The target was the ubiquitin-like domain-containing protein from Nosematidae.

Target sequence: MGDNSKINDQEKITLKIQDQDGSTLEFKVKKNVTFRKILKTFADNVHKNPNELRLTFNGKVLGLDETPDLRNMEDGDELEVFALQVGGSYIKYFFYLFFMIDFFHKTR

Starting antibody Fv, numbered sequentially along each chain: VH: EVQLQQSGGELAKPGASVKMSCKSSGYTPTIYKDHWAKQAAGAGLEWIGYIIPDLDVIAYNAAFKGKATLAADKSSSTAYMAAAALTSEDSAVYYCARVLEDGGRYWGQGTTLTVSS VL: DVLMTQAPLTLPVSLGDQASISCRSSQAVVTSNGENYLEWYLQKPGQSPALLIYKASNRQSGVPDRFSGSGSGTDFTLKISRVEAEDLGVYYCFQSFKLPHTFGGGTKLEIK

Computed backbone of the complex, before any changes:
């Protein structure tokens, strides 16, 4: 296992993030920022609830505790935001993984 | 209390680029957005985009994607808009406006761009 | 994009008249908790636009109480109870709810 020399104060990258409505924001972020923080900032700027949104990169859903480093993202990469919708694969996937599983683990 | 001073008018040839500035003075206590808008002669207002300097976030109107580039320098309290590949359709007055979190809205005086053929 | 449609395009008045300007959006510009991201601006001849009304009904500081905004969702109205000479110019509605943000086409308030 190689120990990289220190990560210097490198380097924000620009990520272009677009939702289903065509709203586009450009984020200049460090590669160790979480997608949770990115998604929350996006949602606030488009007046949406971040819990109802998901980020994707190249068609794959990003984990909210993951980072651009983990996904080997580079400057200019494009991400998409989409909302939960009835009958859509995104709603079924998110509902199952995040809401229903969590709901079952709480004794409600 | 916030005042926005925009750079002077520009005369450009087709195909050129220009960069205009919007310098603020006065106290700005919170996070803000610097918006840009276009008003061609005899026409209404068209929103170009905004920048949030403290968050490094930019929004563009798709109609200006590739035409306009927004930037800001927090240390000089100056916002910038560059426009490239100019045509006569880019001739207009360009406004900057600062929008504060508390609802305050402050407009610059406008920068007139004339693109002569 | 959210299309903002103003009516009328030109509104001739006598000083002292009541004036009413309509703005309709092609999509709702209201949050789930009822906030309308709808603004009204006045652009006087030769000047930059100036904010009159924000969040559909709140007057900006320094704006006279003869200006009032109303409406919600997609249908908004600006009223001027007694038009004064300083009120002449072009009025724009503006939505800041969805990207891209969009202006209405303008209503020119002018003397008959």
């Amino acid at each position: 296992m190689g120990d990289n020399s220190k990560i210097n104060d490198q380097e924000k990258i620009t990520l272009k993030i677009q939702d289903q409505d065509g709203s586009t924001l450009e984020f200049k972020v460090k590669k160790n920022v979480t997608f949770r923080k990115i998604l929350k900032t996006f949602a606030d700027n488009v007046h949406k609830n971040p819990n109802e949104l998901r980020l994707t990169f190249n068609g794959k859903v990003l984990g909210l505790d993951e980072t651009p480093d983990l996904r080997n993202m580079e400057d200019g990469d494009e991400l998409e935001v989409f909302a939960l919708q009835v009958g859509g694969s995104y709603i079924k996937y998110f509902f199952y993984l995040f809401f229903m599983i969590d709901f079952f683990h709480k004794t409600r | 209390e916030v005042q926005l001073q925009q750079s002077g008018g520009e005369l450009a040839k087709p195909g050129a680029s220009v960069k205009m500035s919007c310098k603020s003075s006065g106290y700005t206590p919170t996070i803000y957005k610097d918006h840009w808008a276009k008003q061609a002669a005899g026409a209404g207002l068209e929103w170009i985009g905004y920048i949030i300097p403290d968050l490094d976030v930019i929004a563009y109107n798709a109609a200006f994607k590739g035409k306009a580039t927004l930037a800001a320098d927090k240390s000089s309290s100056t916002a910038y808009m560059a426009a490239a590949a100019l045509t006569s359709e880019d001739s207009a007055v360009y406004y900057c406006a600062r929008v504060l979190e508390d609802g305050g809205r402050y407009w610059g005086q406008g920068t007139t761009l004339t693109v002569s053929s | 994009d959210v299309l903002m449609t103003q009516a009328p395009l030109t509104l001739p008045v006598s000083l002292g008249d009541q004036a009413s300007i309509s703005c309709r959006s092609s999509q709702a510009v209201v949050t789930s908790n009822g906030e309308n991201y709808l603004e009204w601006y006045l652009q006087k001849p030769g000047q930059s636009p100036a904010l009159l009304i924000y969040k559909a009904s709140n007057r900006q500081s320094g704006v006279p109480d003869r200006f009032s905004g109303s409406g919600s969702g997609t249908d908004f109205t600006l009223k001027i109870s007694r038009v004064e000479a300083e009120d002449l110019g072009v009025y724009y509605c503006f939505q800041s709810f969805k990207l891209p943000h969009t202006f209405g086409g303008g209503t020119k308030l002018e003397i008959k």

All structures and effects described here are model predictions, and none was tested experimentally.

The first trial made the substitution Y50H in heavy-chain CDR-H2, where the tyrosine hydrogen-bonded to target N45. Predicted binding was far worse than that of the starting design, which remained the running best. The variant could not be placed reliably on the target. Histidine can also form hydrogen bonds, but it may have been too short to stand in for tyrosine.

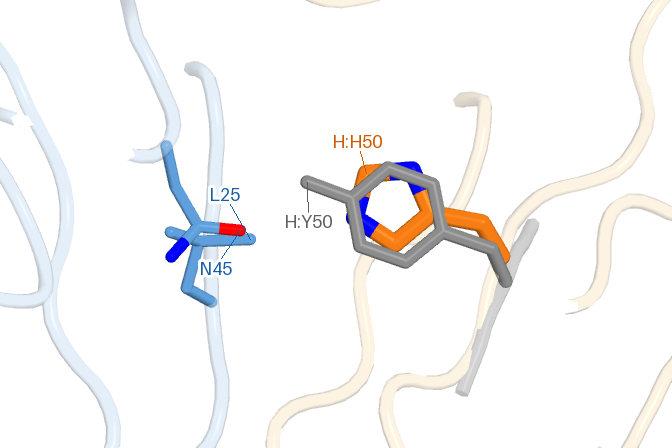
Heavy-chain Y50H, with the old side chain in gray, the new one in orange, and target L25 and N45 in blue. Dashes in these pictures mark polar contacts in a single prediction; a bond that most other predictions lack is treated as absent in the text.

Next came light-chain L99T in CDR-L3. The leucine rested against target S23 and L25 and made a backbone hydrogen bond to S23. The modelled hold on the target became much looser, and the substitution was dropped. No dependable complex emerged, perhaps because the smaller, more polar threonine was a poor partner for the nonpolar target L25.

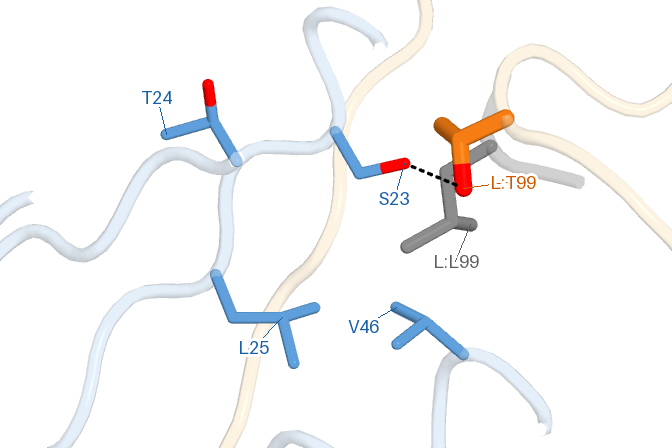
Light-chain L99T beside target S23, T24, L25 and V46.

Heavy-chain K33H, in CDR-H1, replaced a lysine that only grazed target N45. The predicted consequence for complex formation was a gain, and this design became the running best. The histidine formed a hydrogen bond to N45. Its compact ring probably presented a bonding partner to that helical residue more steadily than the long, flexible lysine had.

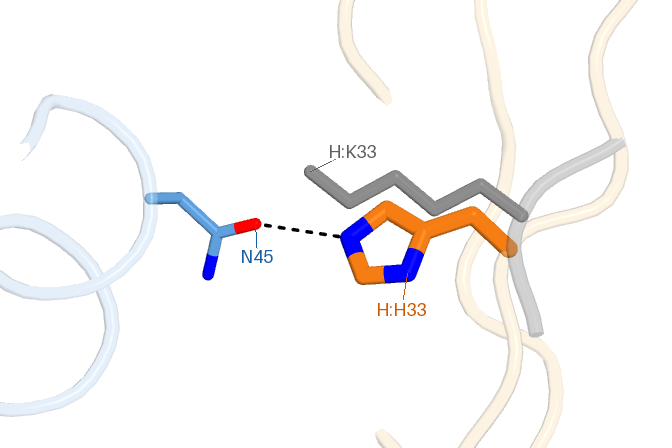
Heavy-chain K33H beside target N45.

Heavy-chain I58F changed a CDR-H2 residue whose backbone hydrogen-bonded to the backbone of E26, in a target strand. Computed binding was far better than that of the running best, so the substitution was carried forward with K33H. Phenylalanine kept the backbone bond and also lay against E26, although a backbone hydrogen bond from light-chain F97 to target H47 disappeared. The broad ring may have helped by covering the nonpolar stretch of the glutamate side chain.

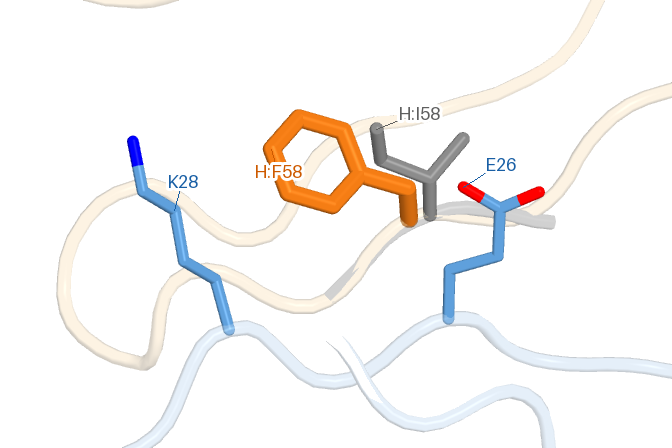
Heavy-chain I58F with target E26 and K28.

One position earlier, heavy-chain V57Y replaced a valine nestled against target L25 and F27. The predicted grip loosened sharply, and valine stayed. The model found no trustworthy arrangement for this variant. A plausible reading is that the hydrophobic patch had room for a small branched side chain but not for a bulky ring with a polar tip.

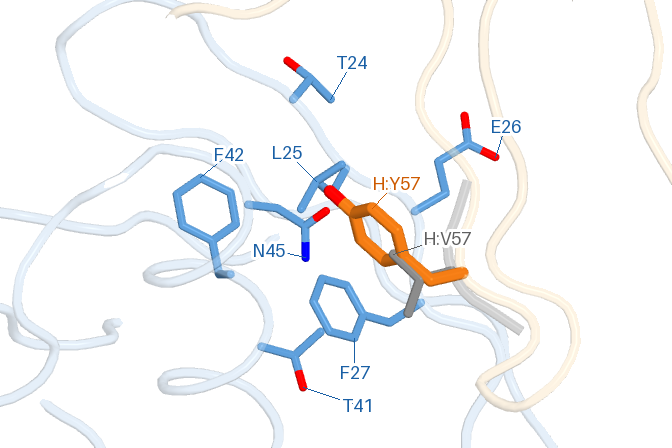
Heavy-chain V57Y laid onto the earlier design's pose, among target residues including L25, F27, T41, F42 and N45.

Heavy-chain Y50V removed a tyrosine that, in the running best, both touched target L25 and hydrogen-bonded to target N45. The result was a large predicted loss in complex formation, and the substitution was discarded. Valine scarcely reached N45, and the antibody shifted. Heavy-chain I52 and L55 met target T41 and K40, respectively, while heavy-chain D56 gained a salt bridge to target K30 but lost its backbone bond and packing with target K28. Heavy-chain V57 also came away from target L25. The tyrosine's reach seemed to help hold CDR-H2 in place.

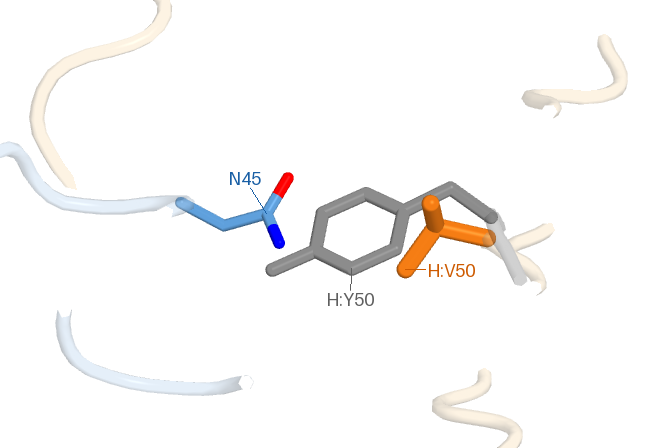
Heavy-chain Y50V near target N45, with the old binder laid onto the new pose.

In light-chain CDR-L1, T31D put a negative charge where threonine had only brushed target H47. Binding was predicted to be better than that of the running best, and the substitution joined heavy-chain K33H and I58F. The aspartate made no consistent contact with the target, so the contacts did not explain the improvement.

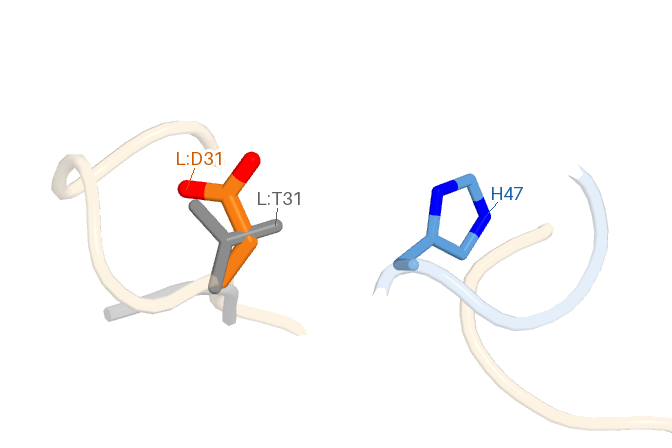
Light-chain T31D with target H47.

Heavy-chain F58H exchanged one ring for another where phenylalanine lay against target E26 and shared a backbone hydrogen bond with it. The computed hold was much looser, so phenylalanine was retained. Histidine preserved the backbone bond but lost the packing. Its smaller, more polar ring may have given up that contact without offering anything in return.

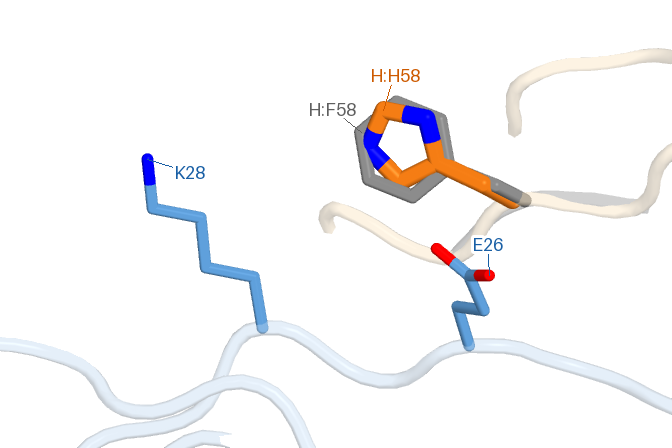
Heavy-chain F58H with target E26 and K28.

Light-chain L99F enlarged the leucine that sat against target S23 and L25. Modelled complex formation suffered, and the running best was unchanged. Phenylalanine touched the same residues, but heavy-chain Y50 lost its contact with target L25. Taken with the threonine trial, this suggested that the site suited a medium-sized hydrophobic residue, with a larger one disturbing the neighboring packing.

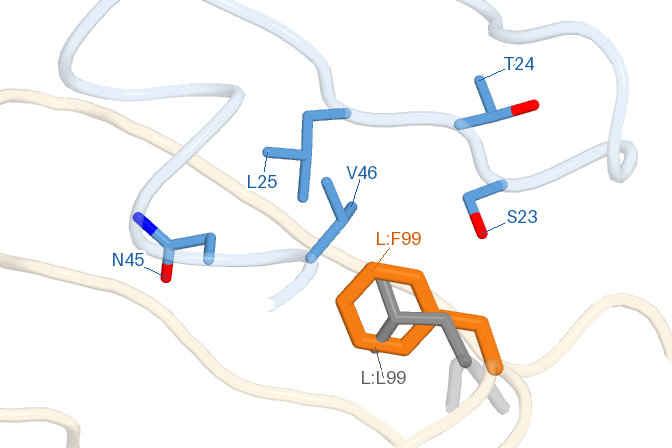
Light-chain L99F among target S23, T24, L25, N45 and V46.

Heavy-chain I52V trimmed a single carbon from a CDR-H2 isoleucine that made only glancing contact with target N45. Predicted binding was far worse than that of the running best, and isoleucine stayed. The variant had no reliable placement on the target. So faint a contact did not account for so large an effect, though the isoleucine might have supported the shape of its own loop.

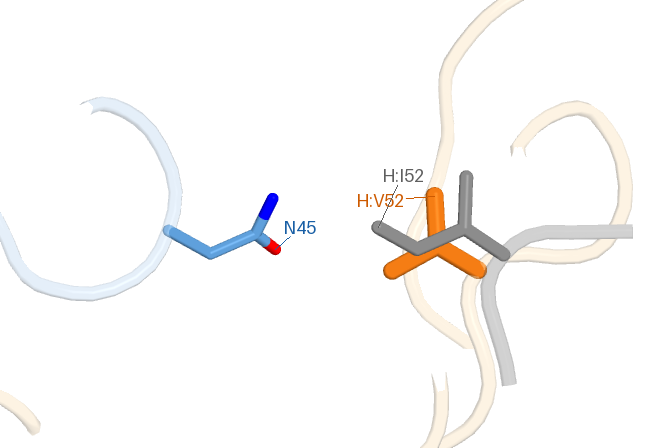
Heavy-chain I52V near target N45.

Heavy-chain A59D, also in CDR-H2, replaced an alanine that lightly touched target T24 and L25. The expected hold on the target weakened greatly, and the substitution was set aside. The model could not settle on a convincing complex. Aspartate may have been too large for the space, or its charge too costly to bury beside a leucine.

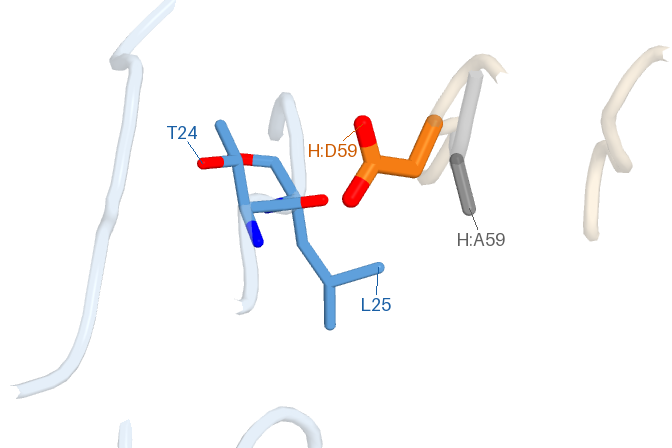
Heavy-chain A59D laid onto the earlier design's pose, beside target T24 and L25.

Heavy-chain D56E lengthened a CDR-H2 aspartate that formed a salt bridge with target K12, leaned on target K28 and paired with the K28 backbone. It made essentially no difference to predicted complex formation, and the running best kept aspartate. Glutamate reproduced all of these interactions, suggesting that the flexible lysines could accommodate either length of acidic side chain.

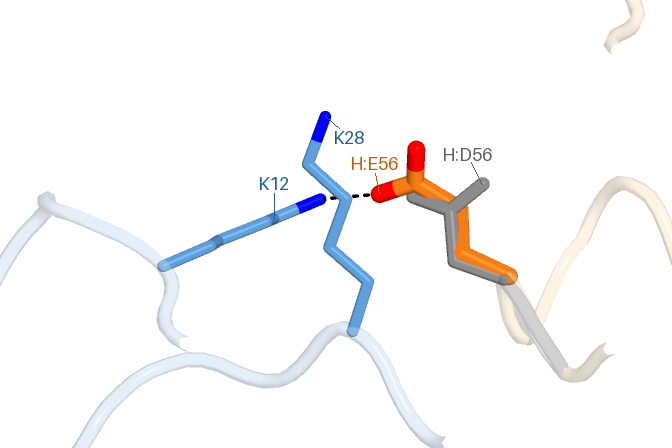
Heavy-chain D56E with target K12 and K28.

Heavy-chain D56F swapped that same partner of target K12 and K28 for an uncharged aromatic residue. Computed binding was worse than that of the running best, so aspartate again remained. The backbone bond and packing with K28 survived, but the salt bridge to K12 was gone. Together with the glutamate result, this pointed to negative charge as the useful feature.

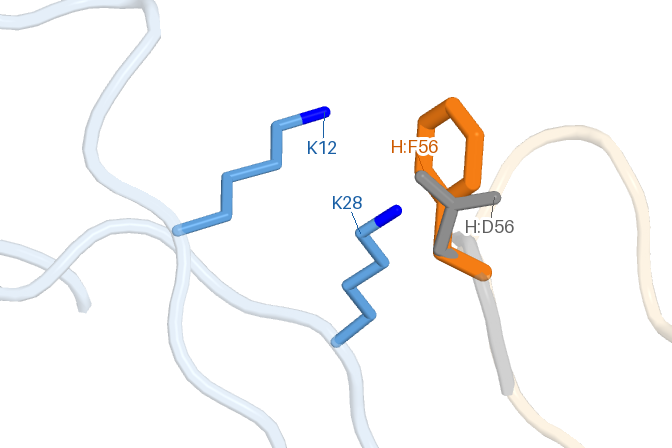
Heavy-chain D56F with target K12 and K28.

Heavy-chain H33N put an amide in place of the histidine that hydrogen-bonded to target N45. The modelled grip became far looser, and histidine was kept. Asparagine had no lasting contact with the target, and heavy-chain Y50 no longer rested on target L25. Since neither lysine nor asparagine made the bond to N45, histidine's particular reach and shape probably mattered more than polarity alone.

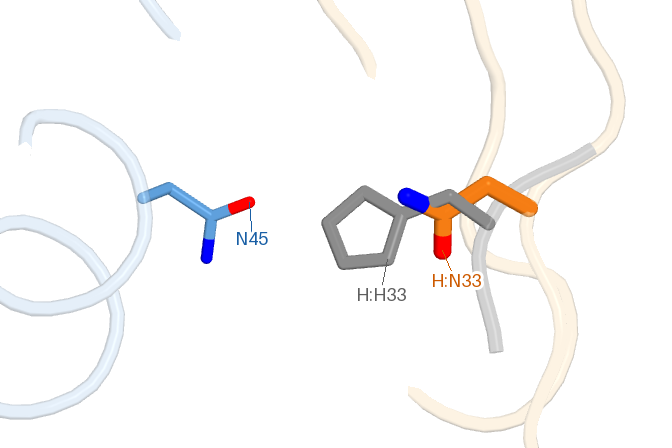
Heavy-chain H33N beside target N45.

Heavy-chain F58R introduced a positive charge where phenylalanine lay against target E26 and bonded to its backbone. Predicted complex formation was about the same, and the running best retained phenylalanine. Arginine kept the backbone bond without the packing, while heavy-chain K65 came close to the like-charged target K16. Histidine had lost the same packing and fared far worse, so the contacts alone did not explain this position. General attraction between arginine and the acidic E26 might have compensated, although no salt bridge between them appeared.

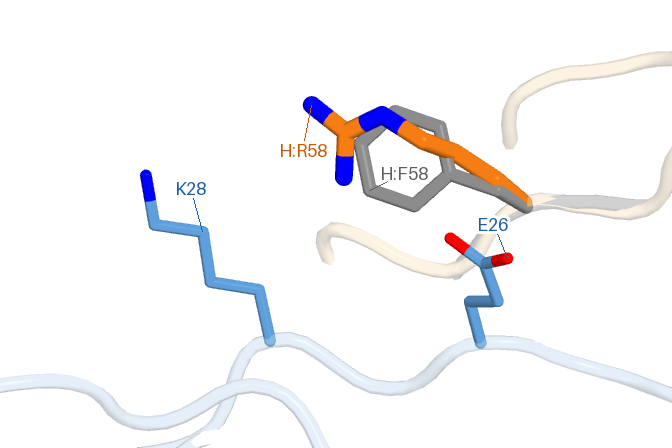
Heavy-chain F58R with target E26 and K28.

The best design overall combined heavy-chain K33H and I58F with light-chain T31D. It was predicted to bind far better than the starting antibody, and its interface was modelled with confidence.

Final sequence: VH: EVQLQQSGGELAKPGASVKMSCKSSGYTPTIYHDHWAKQAAGAGLEWIGYIIPDLDVFAYNAAFKGKATLAADKSSSTAYMAAAALTSEDSAVYYCARVLEDGGRYWGQGTTLTVSS VL: DVLMTQAPLTLPVSLGDQASISCRSSQAVVDSNGENYLEWYLQKPGQSPALLIYKASNRQSGVPDRFSGSGSGTDFTLKISRVEAEDLGVYYCFQSFKLPHTFGGGTKLEIK

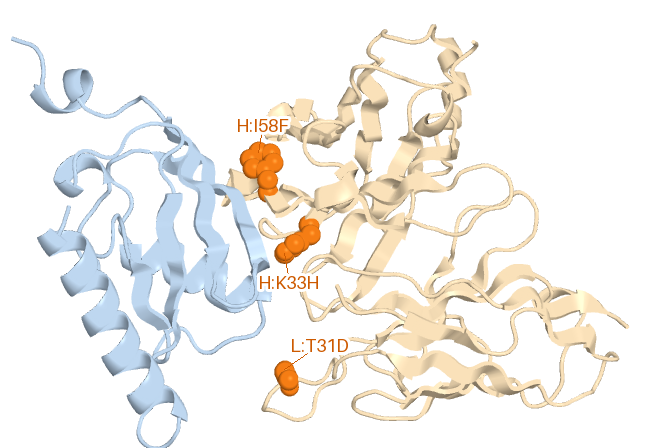
The whole final complex, with the target in pale blue, the binder in pale orange, and the side chains that differ from the start as orange spheres.

Against this target, the predictions favored a binder whose CDR-H2 ran along the strand carrying target L25 to K28, with heavy-chain positions 56 and 58 making backbone hydrogen bonds. Heavy-chain 56 did best with an acid, aspartate or glutamate, facing target K12, and heavy-chain 57 with a small hydrophobic valine against target L25 and F27. At heavy-chain 58, phenylalanine and arginine served about equally well beside target E26, which also met the heavy-chain framework through packing with Y60 and a salt bridge with K65.

Around that core, the models preferred heavy-chain H33 and Y50 as hydrogen-bond partners for target N45, and a medium-sized leucine at light-chain 99 against target S23 and L25. Light-chain Y37, S96 and F97 engaged target H47 but were never varied, and aspartate at light-chain 31 helped for reasons that remained unclear.

The predictions argued against shortening heavy-chain Y50 or I52, removing the charge at heavy-chain 56, and placing asparagine at heavy-chain 33, tyrosine at 57, histidine at 58 or aspartate at 59. They also disfavored both a small polar residue and a large ring at light-chain 99. Even positions that hardly touched the target were not safe to treat as free to change.